# Nanobody candidates against a Nostocales SprT-like protein

The target was a SprT-like domain-containing protein from Nostocales, possibly one domain of a longer chain.

Target, numbered from 1 along the chain shown: MNLKTLQQSCQKWQQILKLMDWDVSVKVVSSEEIDDAEGLVTWDLGKKVADIKIAKPEEYSTDAMRPHNIEHTLVHELLHLHFAPFNVKAGLKATSQEQAINAIAEALVNLKKQR

Starting nanobody, also numbered sequentially rather than by an antibody scheme: DVQLVESGGGLVQAGGSLRVSCAASGRTSSINVYGWFRQAPGKEREFVAAIIGISDRPYYADSVKGRFTISRDSAKNTVYLQMNSLKPEDTAVYYCAALAAHSMYDLDDPEYYDYWGQGTQVTVSS

The two are predicted to dock like this:
């Protein structure tokens, strides 16, 4: 997925997720830049500005139980913006939030594919 | 580790223009936001402008909107602040700052910025 297509996909998912009040930028980066994570989002909640970095697909293992999917990662990072006001940083709450976001992102992406 | 070096400050008459530059070196790929702050004698450091490193989208303090332009040359790892229609109240030391990725940040708040330059003096005479 090239940069222009990724930015267009981001805008479409912002509409679906009701996040059009956020100013979101997205870029593909080396996984080294984000400490070998699949994606990273940072935000300014007051100004509703966010930046999403997604690791290059070729830098992921394809042997995982769930194959890497740029669109899934994008939706996952966007969903964090809905949870941003709760300010969950660590512990069981943070782990539970991450698991919920991942499950919701997977469900939404799969439903979109069926349409 | 990131190092920031400002240049281009000086003396200019009111109504004039000046461009200050900030050269970034080190692990600049980790930088999320570049910002300009300024501090006049006896006052607190105030936000001037910021640019998002991933998108080059600019943000400005109300006091400088329409007069100042922030831009970036990613090939040179350099951030610019073009200052037009300068007023005596723009006199200050101008600081370049950089913010690495954090889950949450505030563009206006200097406490969120991880790296700072030494500053460059801008003096606007009447």
């Amino acid at each position: 997925m090239n940069l222009k297509t990724l930015q267009q996909s981001c805008q479409k998912w912002q509409q679906i997720l009701k996040l059009m009040d956020w100013d979101v930028s997205v870029k593909v980066v080396s996984s080294e830049e984000i400490d070998d994570a699949e994606g990273l989002v940072t935000w300014d909640l007051g100004k509703k500005v966010a930046d999403i970095k997604i690791a290059k697909p070729e830098e992921y293992s394809t042997d995982a139980m769930r194959p890497h999917n740029i669109e899934h990662t994008l939706v996952h990072e966007l969903l964090h913006l809905h949870f941003a006001p709760f300010n969950v940083k660590a512990g069981l709450k943070a782990t539970s939030q991450e698991q919920a976001i991942n499950a919701i992102a997977e469900a939404l992406v799969n439903l979109k594919k069926q349409r | 580790d990131v190092q920031l070096v400002e240049s281009g400050g000086g003396l200019v008459q009111a109504g004039g223009s000046l461009r200050v530059s900030c050269a970034a070196s080190g692990r600049t790929s980790s930088i999320n936001v570049y910002g300009w702050f300024r501090q006049a004698p006896g006052k607190e450091r105030e936000f001037v402008a910021a640019i998002i490193g991933i998108s080059d989208r600019p943000y400005y303090a109300d006091s400088v909107k329409g007069r100042f332009t922030i831009s970036r040359d990613s090939a040179k790892n350099t951030v610019y602040l073009q200052m037009n229609s300068l007023k005596p109240e723009d006199t200050a030391v101008y600081y370049c700052a950089a913010l690495a990725a954090h889950s949450m940040y505030d563009l206006d708040d200097p406490e969120y910025y991880d790296y700072w330059g030494q500053g460059t003096q801008v003096t606007v005479s009447s």

Structures and outcomes alike were computed, the binding labels being drawn from how predicted interfaces scored; nothing was measured, and whether any design really binds is unknown.

## 1. Candidate Y105H

This substitution fell in CDR3 of the binder. In the parent sequence, Y105 lay against T42, W43 and D44 of the target and shared a backbone-to-backbone hydrogen bond with W43.

For the binder in complex with the target, the Y105H variant was predicted to be an affinity-reducing change. The parent sequence was kept. The model did not settle on a placement for H105, so no new contacts could be read. Histidine is aromatic but smaller and more polar than tyrosine, which may have made it a poorer partner for W43.

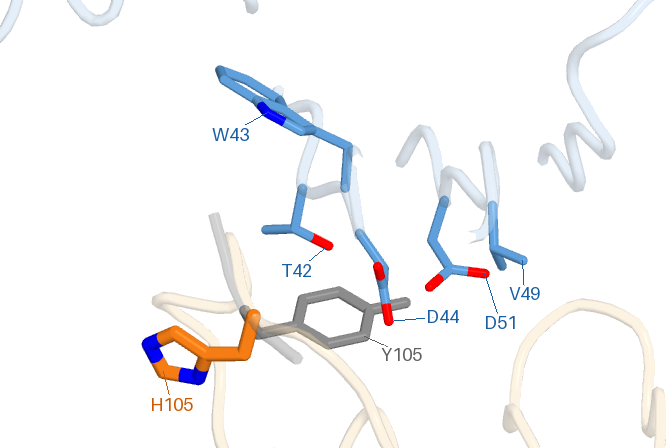
Y105H laid onto the parent's pose, with the old side chain gray, the new one orange and target residues T42, W43, D44, V49 and D51 blue. Each close-up shows one of several predicted models, with close polar atoms joined by dashes; the discussion ignores those that don't recur across predictions.

## 2. Candidate Y59F/A101Q

Y59, in CDR2, hydrogen-bonded to target D23 and rested on V49. A101, in CDR3, made only marginal contact with L40 and T42.

Per the model, binding after Y59F/A101Q, relative to the parent sequence, moved upward, and the pair was carried forward. F59 gave up the hydrogen bond to D23 but lay against K47 as well as V49. Q101 reached the backbone of E33 with a hydrogen bond and covered L40. The longer, polar glutamine plausibly helped where alanine had been too short, but the two substitutions were not separated here, so neither could be credited alone.

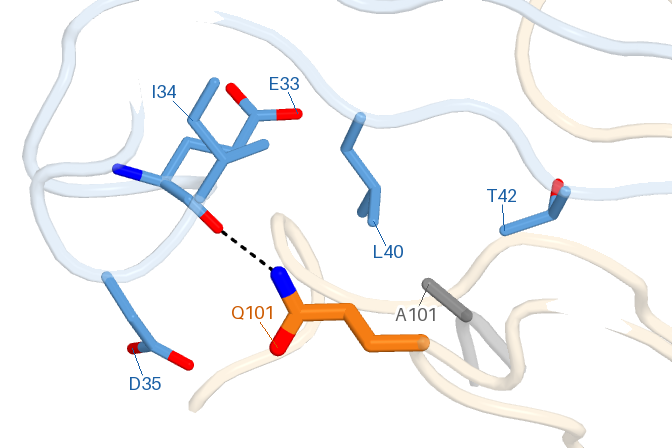
A101Q, with target residues E33, I34, D35, L40 and T42.

## 3. Candidate F59Q

The new parent's F59 sat in CDR2 against K47 and V49 of the target. This substitution replaced its aromatic ring with a polar amide.

F59Q on the target: probable impairment, and a large one. The parent sequence stayed in place. No reliable position emerged for Q59. The likely reason was the loss of a nonpolar ring beside V49, which a polar side chain would replace poorly.

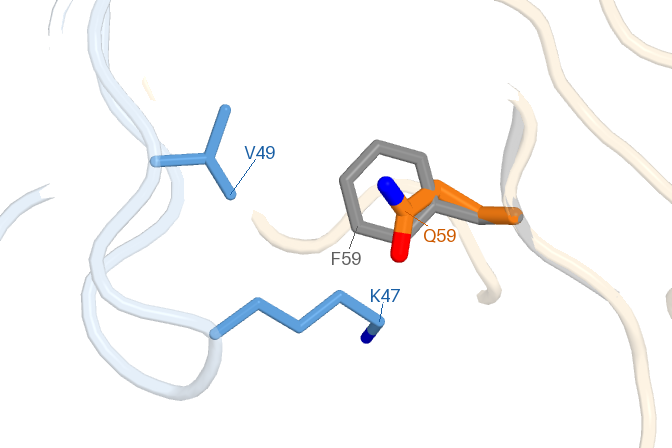
F59Q laid onto the parent's pose, with target residues K47 and V49.

## 4. Candidate D106G

D106, in CDR3, formed a salt bridge with target K47, although it also sat near D44, which carries the same negative charge. Glycine removed the side chain altogether.

For the binder in complex with the target, the D106G variant was predicted to be a strongly affinity-reducing change, and it was dropped. G106 had no dependable placement. The result suggested that the attraction to K47 had been worth more than the repulsion from D44 had cost.

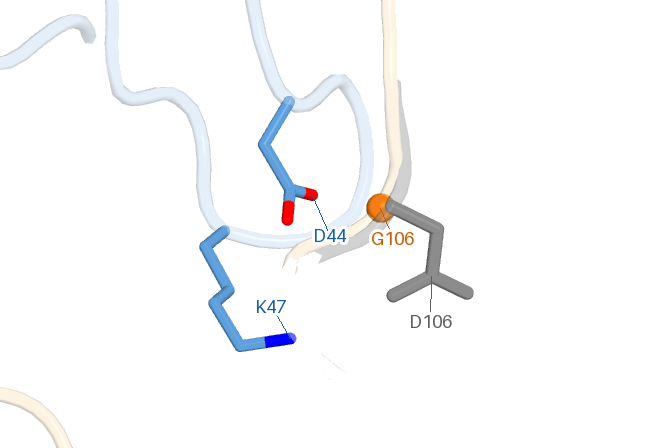
D106G laid onto the parent's pose, with target residues D44 and K47.

## 5. Candidate S103P

S103, in CDR3, lay against target W43 and paired with it through a backbone-to-backbone hydrogen bond.

Per the model, binding after S103P, relative to the parent sequence, moved upward, and P103 entered the parent. The new residue kept both the packing and the backbone pairing with W43. Elsewhere, the binder's R57 gained hydrogen bonds to the backbone of D23 and A50 and a salt bridge with D51. Proline restricts the chain's flexibility, which may have steadied the loop; how that would have reached R57 was not evident from the contacts.

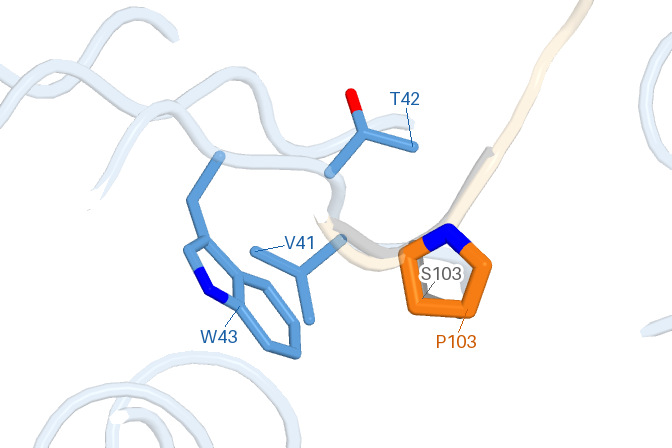
S103P, with target residues V41, T42 and W43.

## 6. Candidate R57F

R57, in CDR2, was by now heavily engaged: salt bridges with D23 and D51, hydrogen bonds to the backbone of D23 and A50, and packing on D23. Phenylalanine kept the bulk but not the charge.

R57F on the target: probable impairment. The parent sequence was retained. F57 found no lasting contact with the target, although nearby I52 came to rest on V49 and I54 on V26. Those nonpolar gains apparently did not make up for losing a positive charge between two acidic residues.

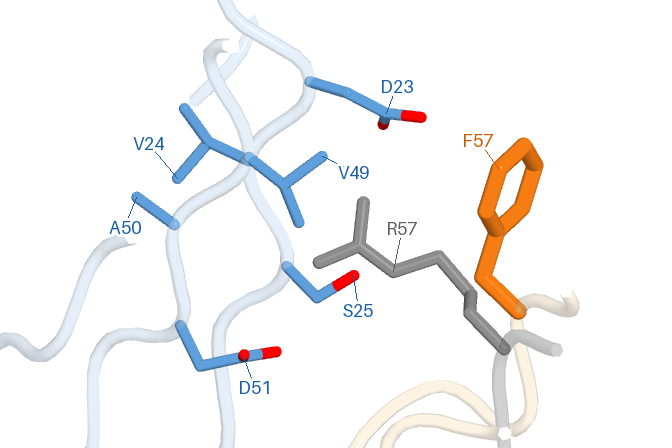
R57F, with target residues D23, V24, S25, V49, A50 and D51.

## 7. Candidate F59I/P103S

This candidate changed F59, which packed on K47 and V49, and returned P103 to serine. P103 lay against W43 and shared a backbone-to-backbone hydrogen bond with it.

For the binder in complex with the target, the F59I/P103S variant was predicted to be an affinity-reducing change, by a wide margin, and was set aside. Neither new residue was placed with confidence. Isoleucine is nonpolar but lacks an aromatic ring, which may have mattered at 59; the share owed to each substitution remained unknown.

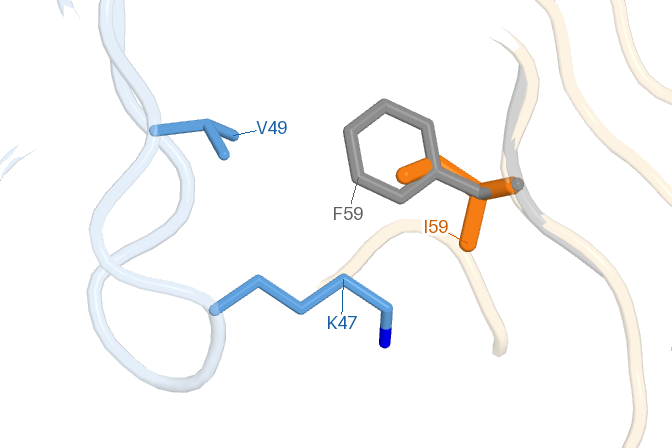
F59I laid onto the parent's pose, with target residues K47 and V49.

## 8. Candidate F59P

Position 59 was tested again, this time alone, with proline in place of the phenylalanine that covered K47 and V49.

Per the model, binding after F59P, relative to the parent sequence, moved sharply downward. F59 therefore remained. The pose for P59 was too uncertain to interpret. Proline is nonpolar but smaller and not aromatic, so it probably could not cover the same surface.

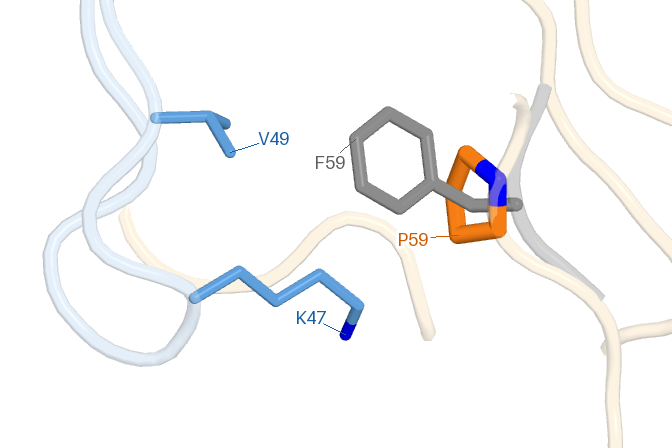
F59P laid onto the parent's pose, with target residues K47 and V49.

## 9. Candidate I54L/S55F/F59I/D108S

Three of these substitutions were in CDR2. I54 lay against K27, D51 and K53, S55 made slight contact with S25 and D51, and F59 packed on K47 and V49. The fourth was in CDR3, where D108 formed a salt bridge with K47.

I54L/S55F/F59I/D108S on the target: probable impairment, again large. The parent sequence was unchanged. None of the new side chains had a trustworthy placement. Serine cannot supply the negative charge that D108 offered K47, a likely contributor, but the group could not be untangled.

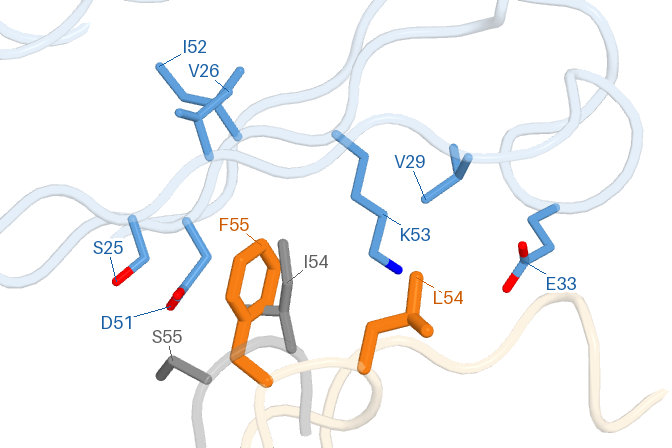
I54L and S55F, with target residues S25, V26, V29, E33, D51, I52 and K53.

## 10. Candidate R57I/D106I

Both substitutions exchanged a charged residue for a nonpolar one. R57 held salt bridges with D23 and D51, hydrogen bonds to the backbone of D23 and A50, and packing on D23. D106 sat close to the like-charged D44, with no salt bridge to K47 in this parent's pose.

For the binder in complex with the target, the R57I/D106I variant was predicted to be a heavily affinity-reducing change. Neither substitution was adopted, and neither isoleucine was placed reliably. The loss of arginine's positive charge beside D23 and D51 was a probable factor, though not one isolated here.

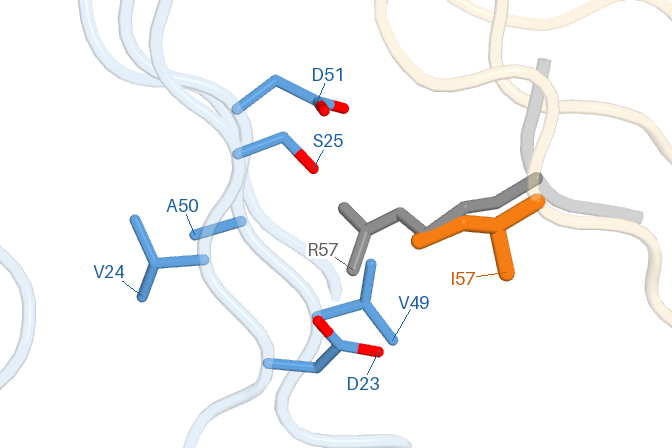
R57I, with target residues D23, V24, S25, V49, A50 and D51.

## 11. Candidate Y105N

Y105 still packed on T42, W43 and D44 and kept its backbone pairing with W43. Asparagine was the second replacement tried there.

Per the model, binding after Y105N, relative to the parent sequence, moved far downward, and Y105 was kept. N105 had no confident position. Asparagine is small, polar and without a ring, so it likely lost most of what tyrosine offered W43.

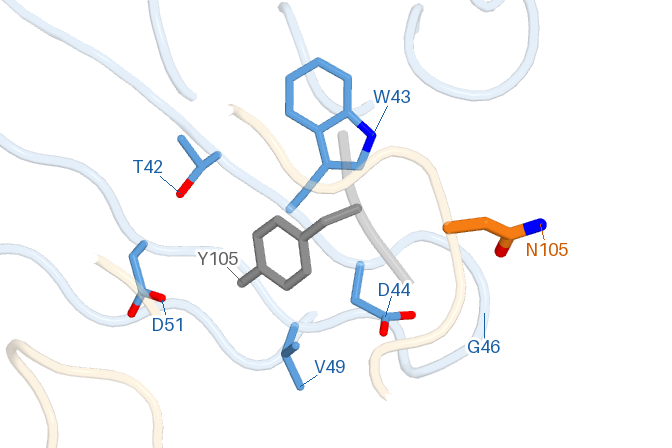
Y105N laid onto the parent's pose, with target residues T42, W43, D44, G46, V49 and D51.

## 12. Candidate H102L/D108T

Both positions were in CDR3. H102 made only fleeting contact with T42, while D108 held its salt bridge with K47.

H102L/D108T on the target: probable impairment, and a large one. The parent sequence stood. The model offered no firm placement for L102 or T108. Threonine is uncharged, so losing the attraction to K47 was the likelier cause, although H102L could not be excluded.

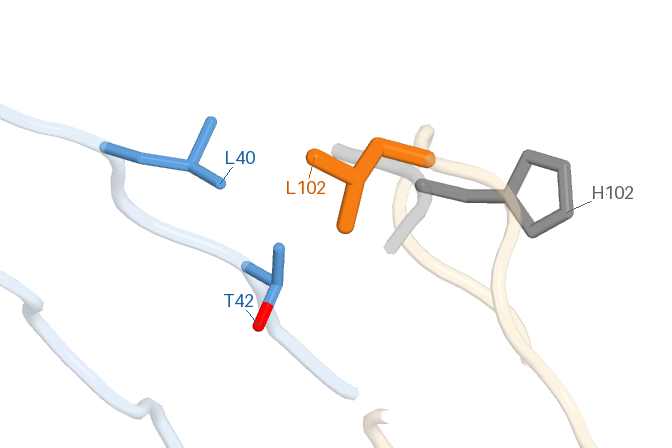
H102L laid onto the parent's pose, with target residues L40 and T42.

## 13. Candidate M104G

M104, in CDR3, rested its side chain on target W43. Glycine took that side chain away.

For the binder in complex with the target, the M104G variant was predicted to be an affinity-enhancing change, and it became part of the parent. G104 made only slight contact with W43, while R57 additionally packed on V49. The contacts did not plainly explain the gain; glycine's small size may have let the loop sit more comfortably.

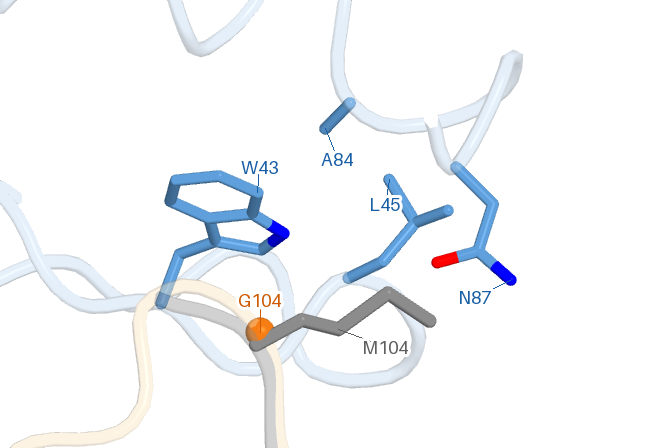
M104G, with target residues W43, L45, A84 and N87.

## 14. Candidate V33A/H102R/D106E/L107I

V33, in CDR1, had no steady contact with the target. The rest were in CDR3: H102 lightly touched T42 and W43, D106 bridged to K47 while close to D44, and L107 packed on K47 and hydrogen-bonded to D44 through its own backbone.

Per the model, binding after V33A/H102R/D106E/L107I, relative to the parent sequence, moved upward, and all four were carried forward. A33 still lacked steady contact, R102 lightly touched V41, T42 and W43, and E106 only grazed D44, with no bridge to K47. I107 preserved both of the old contacts. The contacts did not account for the improvement, and no single substitution could claim it.

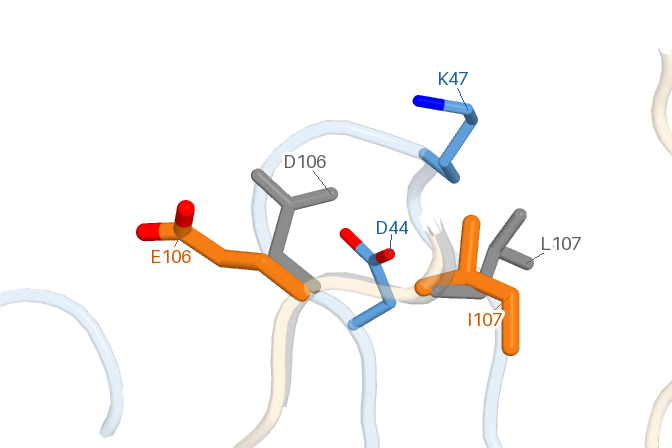
L107I and D106E, with target residues D44 and K47.

## 15. Candidate N32Y

N32, in CDR1, hydrogen-bonded to target T42. Tyrosine was much larger, while still able to hydrogen-bond.

N32Y on the target: probable impairment, of large size. N32 was retained. Y32 packed on T42 and D51 and hydrogen-bonded to D51, and R102 gained a hydrogen bond to T42 through its backbone. In CDR2, however, I54 moved onto K53 and lost S25 and V26, while S55 lost its hydrogen bond to S25. The added bulk may have disturbed that neighboring loop.

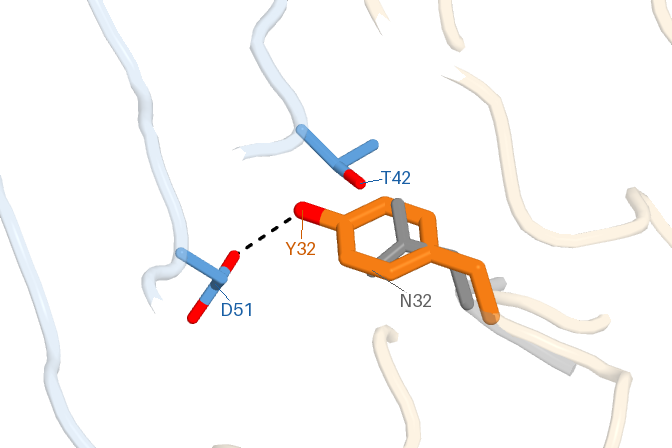
N32Y, with target residues T42 and D51.

## 16. Candidate G53A/F59Y/R102W/P103N

In CDR2, G53 made slight contact with D51, and F59 packed on K47 and V49. In CDR3, R102 lightly touched V41, T42 and W43, and P103 packed on W43 and shared its backbone pairing.

For the binder in complex with the target, the G53A/F59Y/R102W/P103N variant was predicted to be a markedly affinity-reducing change, and the parent sequence was kept. Y59 and N103 retained their predecessors' contacts, W102 packed on I34 and L40, and A53 had no steady contact. Meanwhile, N32 exchanged T42 for K53, and S55 and R57 lost hydrogen bonds to S25. The bulky tryptophan may have shifted the binder, but the set left this unresolved.

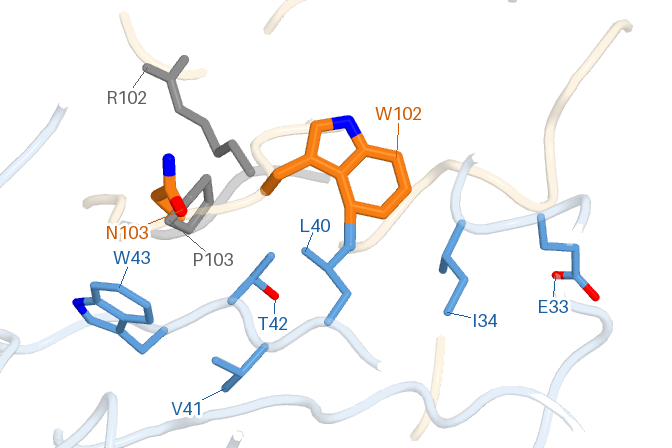
P103N and R102W, with target residues E33, I34, L40, V41, T42 and W43.

## 17. Candidate I54L/G104P

I54, in CDR2, packed on S25, V26, K27 and D51 and hydrogen-bonded to D51 through its backbone. G104, in CDR3, lightly touched W43.

Per the model, binding after I54L/G104P, relative to the parent sequence, moved steeply downward, so neither substitution was taken up. No firm pose was available for either residue. Leucine is close to isoleucine in size and polarity, so the rigid proline was perhaps the greater disturbance, but the pair was never split.

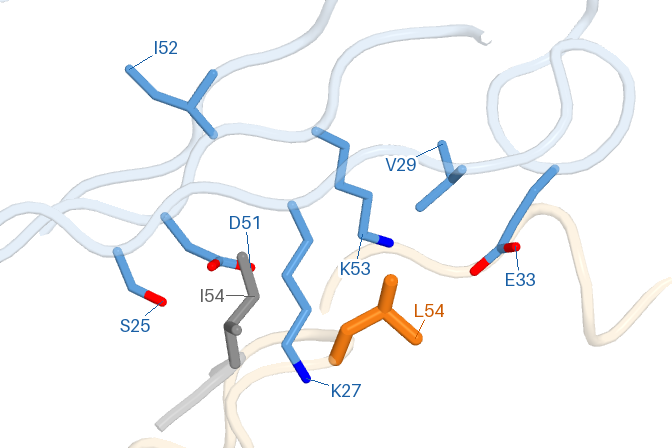
I54L, with target residues S25, K27, V29, E33, D51, I52 and K53.

## Resulting design

The best design was therefore the parent sequence established by V33A/H102R/D106E/L107I. It was predicted to bind far better than the starting nanobody, with a confidently modelled interface.

Final nanobody: DVQLVESGGGLVQAGGSLRVSCAASGRTSSINAYGWFRQAPGKEREFVAAIIGISDRPFYADSVKGRFTISRDSAKNTVYLQMNSLKPEDTAVYYCAALAQRPGYEIDDPEYYDYWGQGTQVTVSS

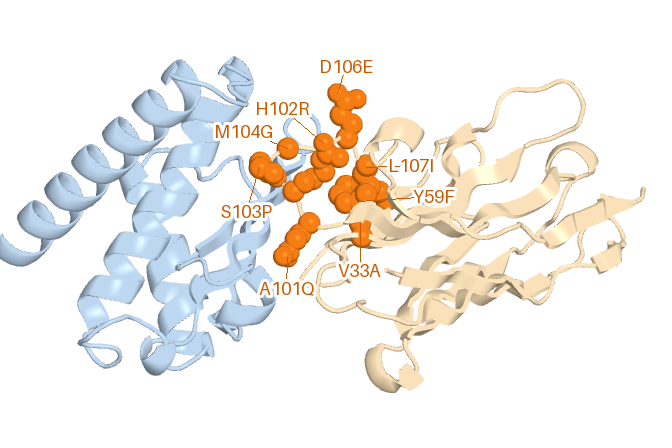
The whole final complex, target pale blue and binder pale orange, with side chains that differ from the start shown as orange spheres.

## What this target wants from a binder

The predictions favored a binder that matched the target's charges on either side of a nonpolar and aromatic center. At 57, they favored arginine, whose positive charge faced D23 and D51: phenylalanine alone was worse, and isoleucine failed in company. At 108, aspartate answered K47, and both uncharged replacements belonged to failed groups. At 106, an acid also seemed wise. Glycine alone was costly, whereas glutamate was accepted within an improving group, even without a modelled bridge to K47.

Around W43, the predictions favored tyrosine at 105, since histidine and asparagine each failed alone. They favored proline over serine at 103 and glycine over methionine at 104, so more side chain against W43 was not always better. At 59, phenylalanine suited K47 and V49; glutamine and proline were each far worse alone, while isoleucine and tyrosine failed only alongside other changes. Glutamine at 101 added contacts to E33 and L40, but arrived together with F59.

The smaller asparagine was favored over tyrosine at 32. Isoleucine at 54 was the safer choice, though leucine was never tested by itself. Above all, the predictions advised against removing charges that face K47 or the D23 and D51 pair, trading away the aromatic rings at 59 and 105, and adding bulk at 32 for the sake of extra contacts.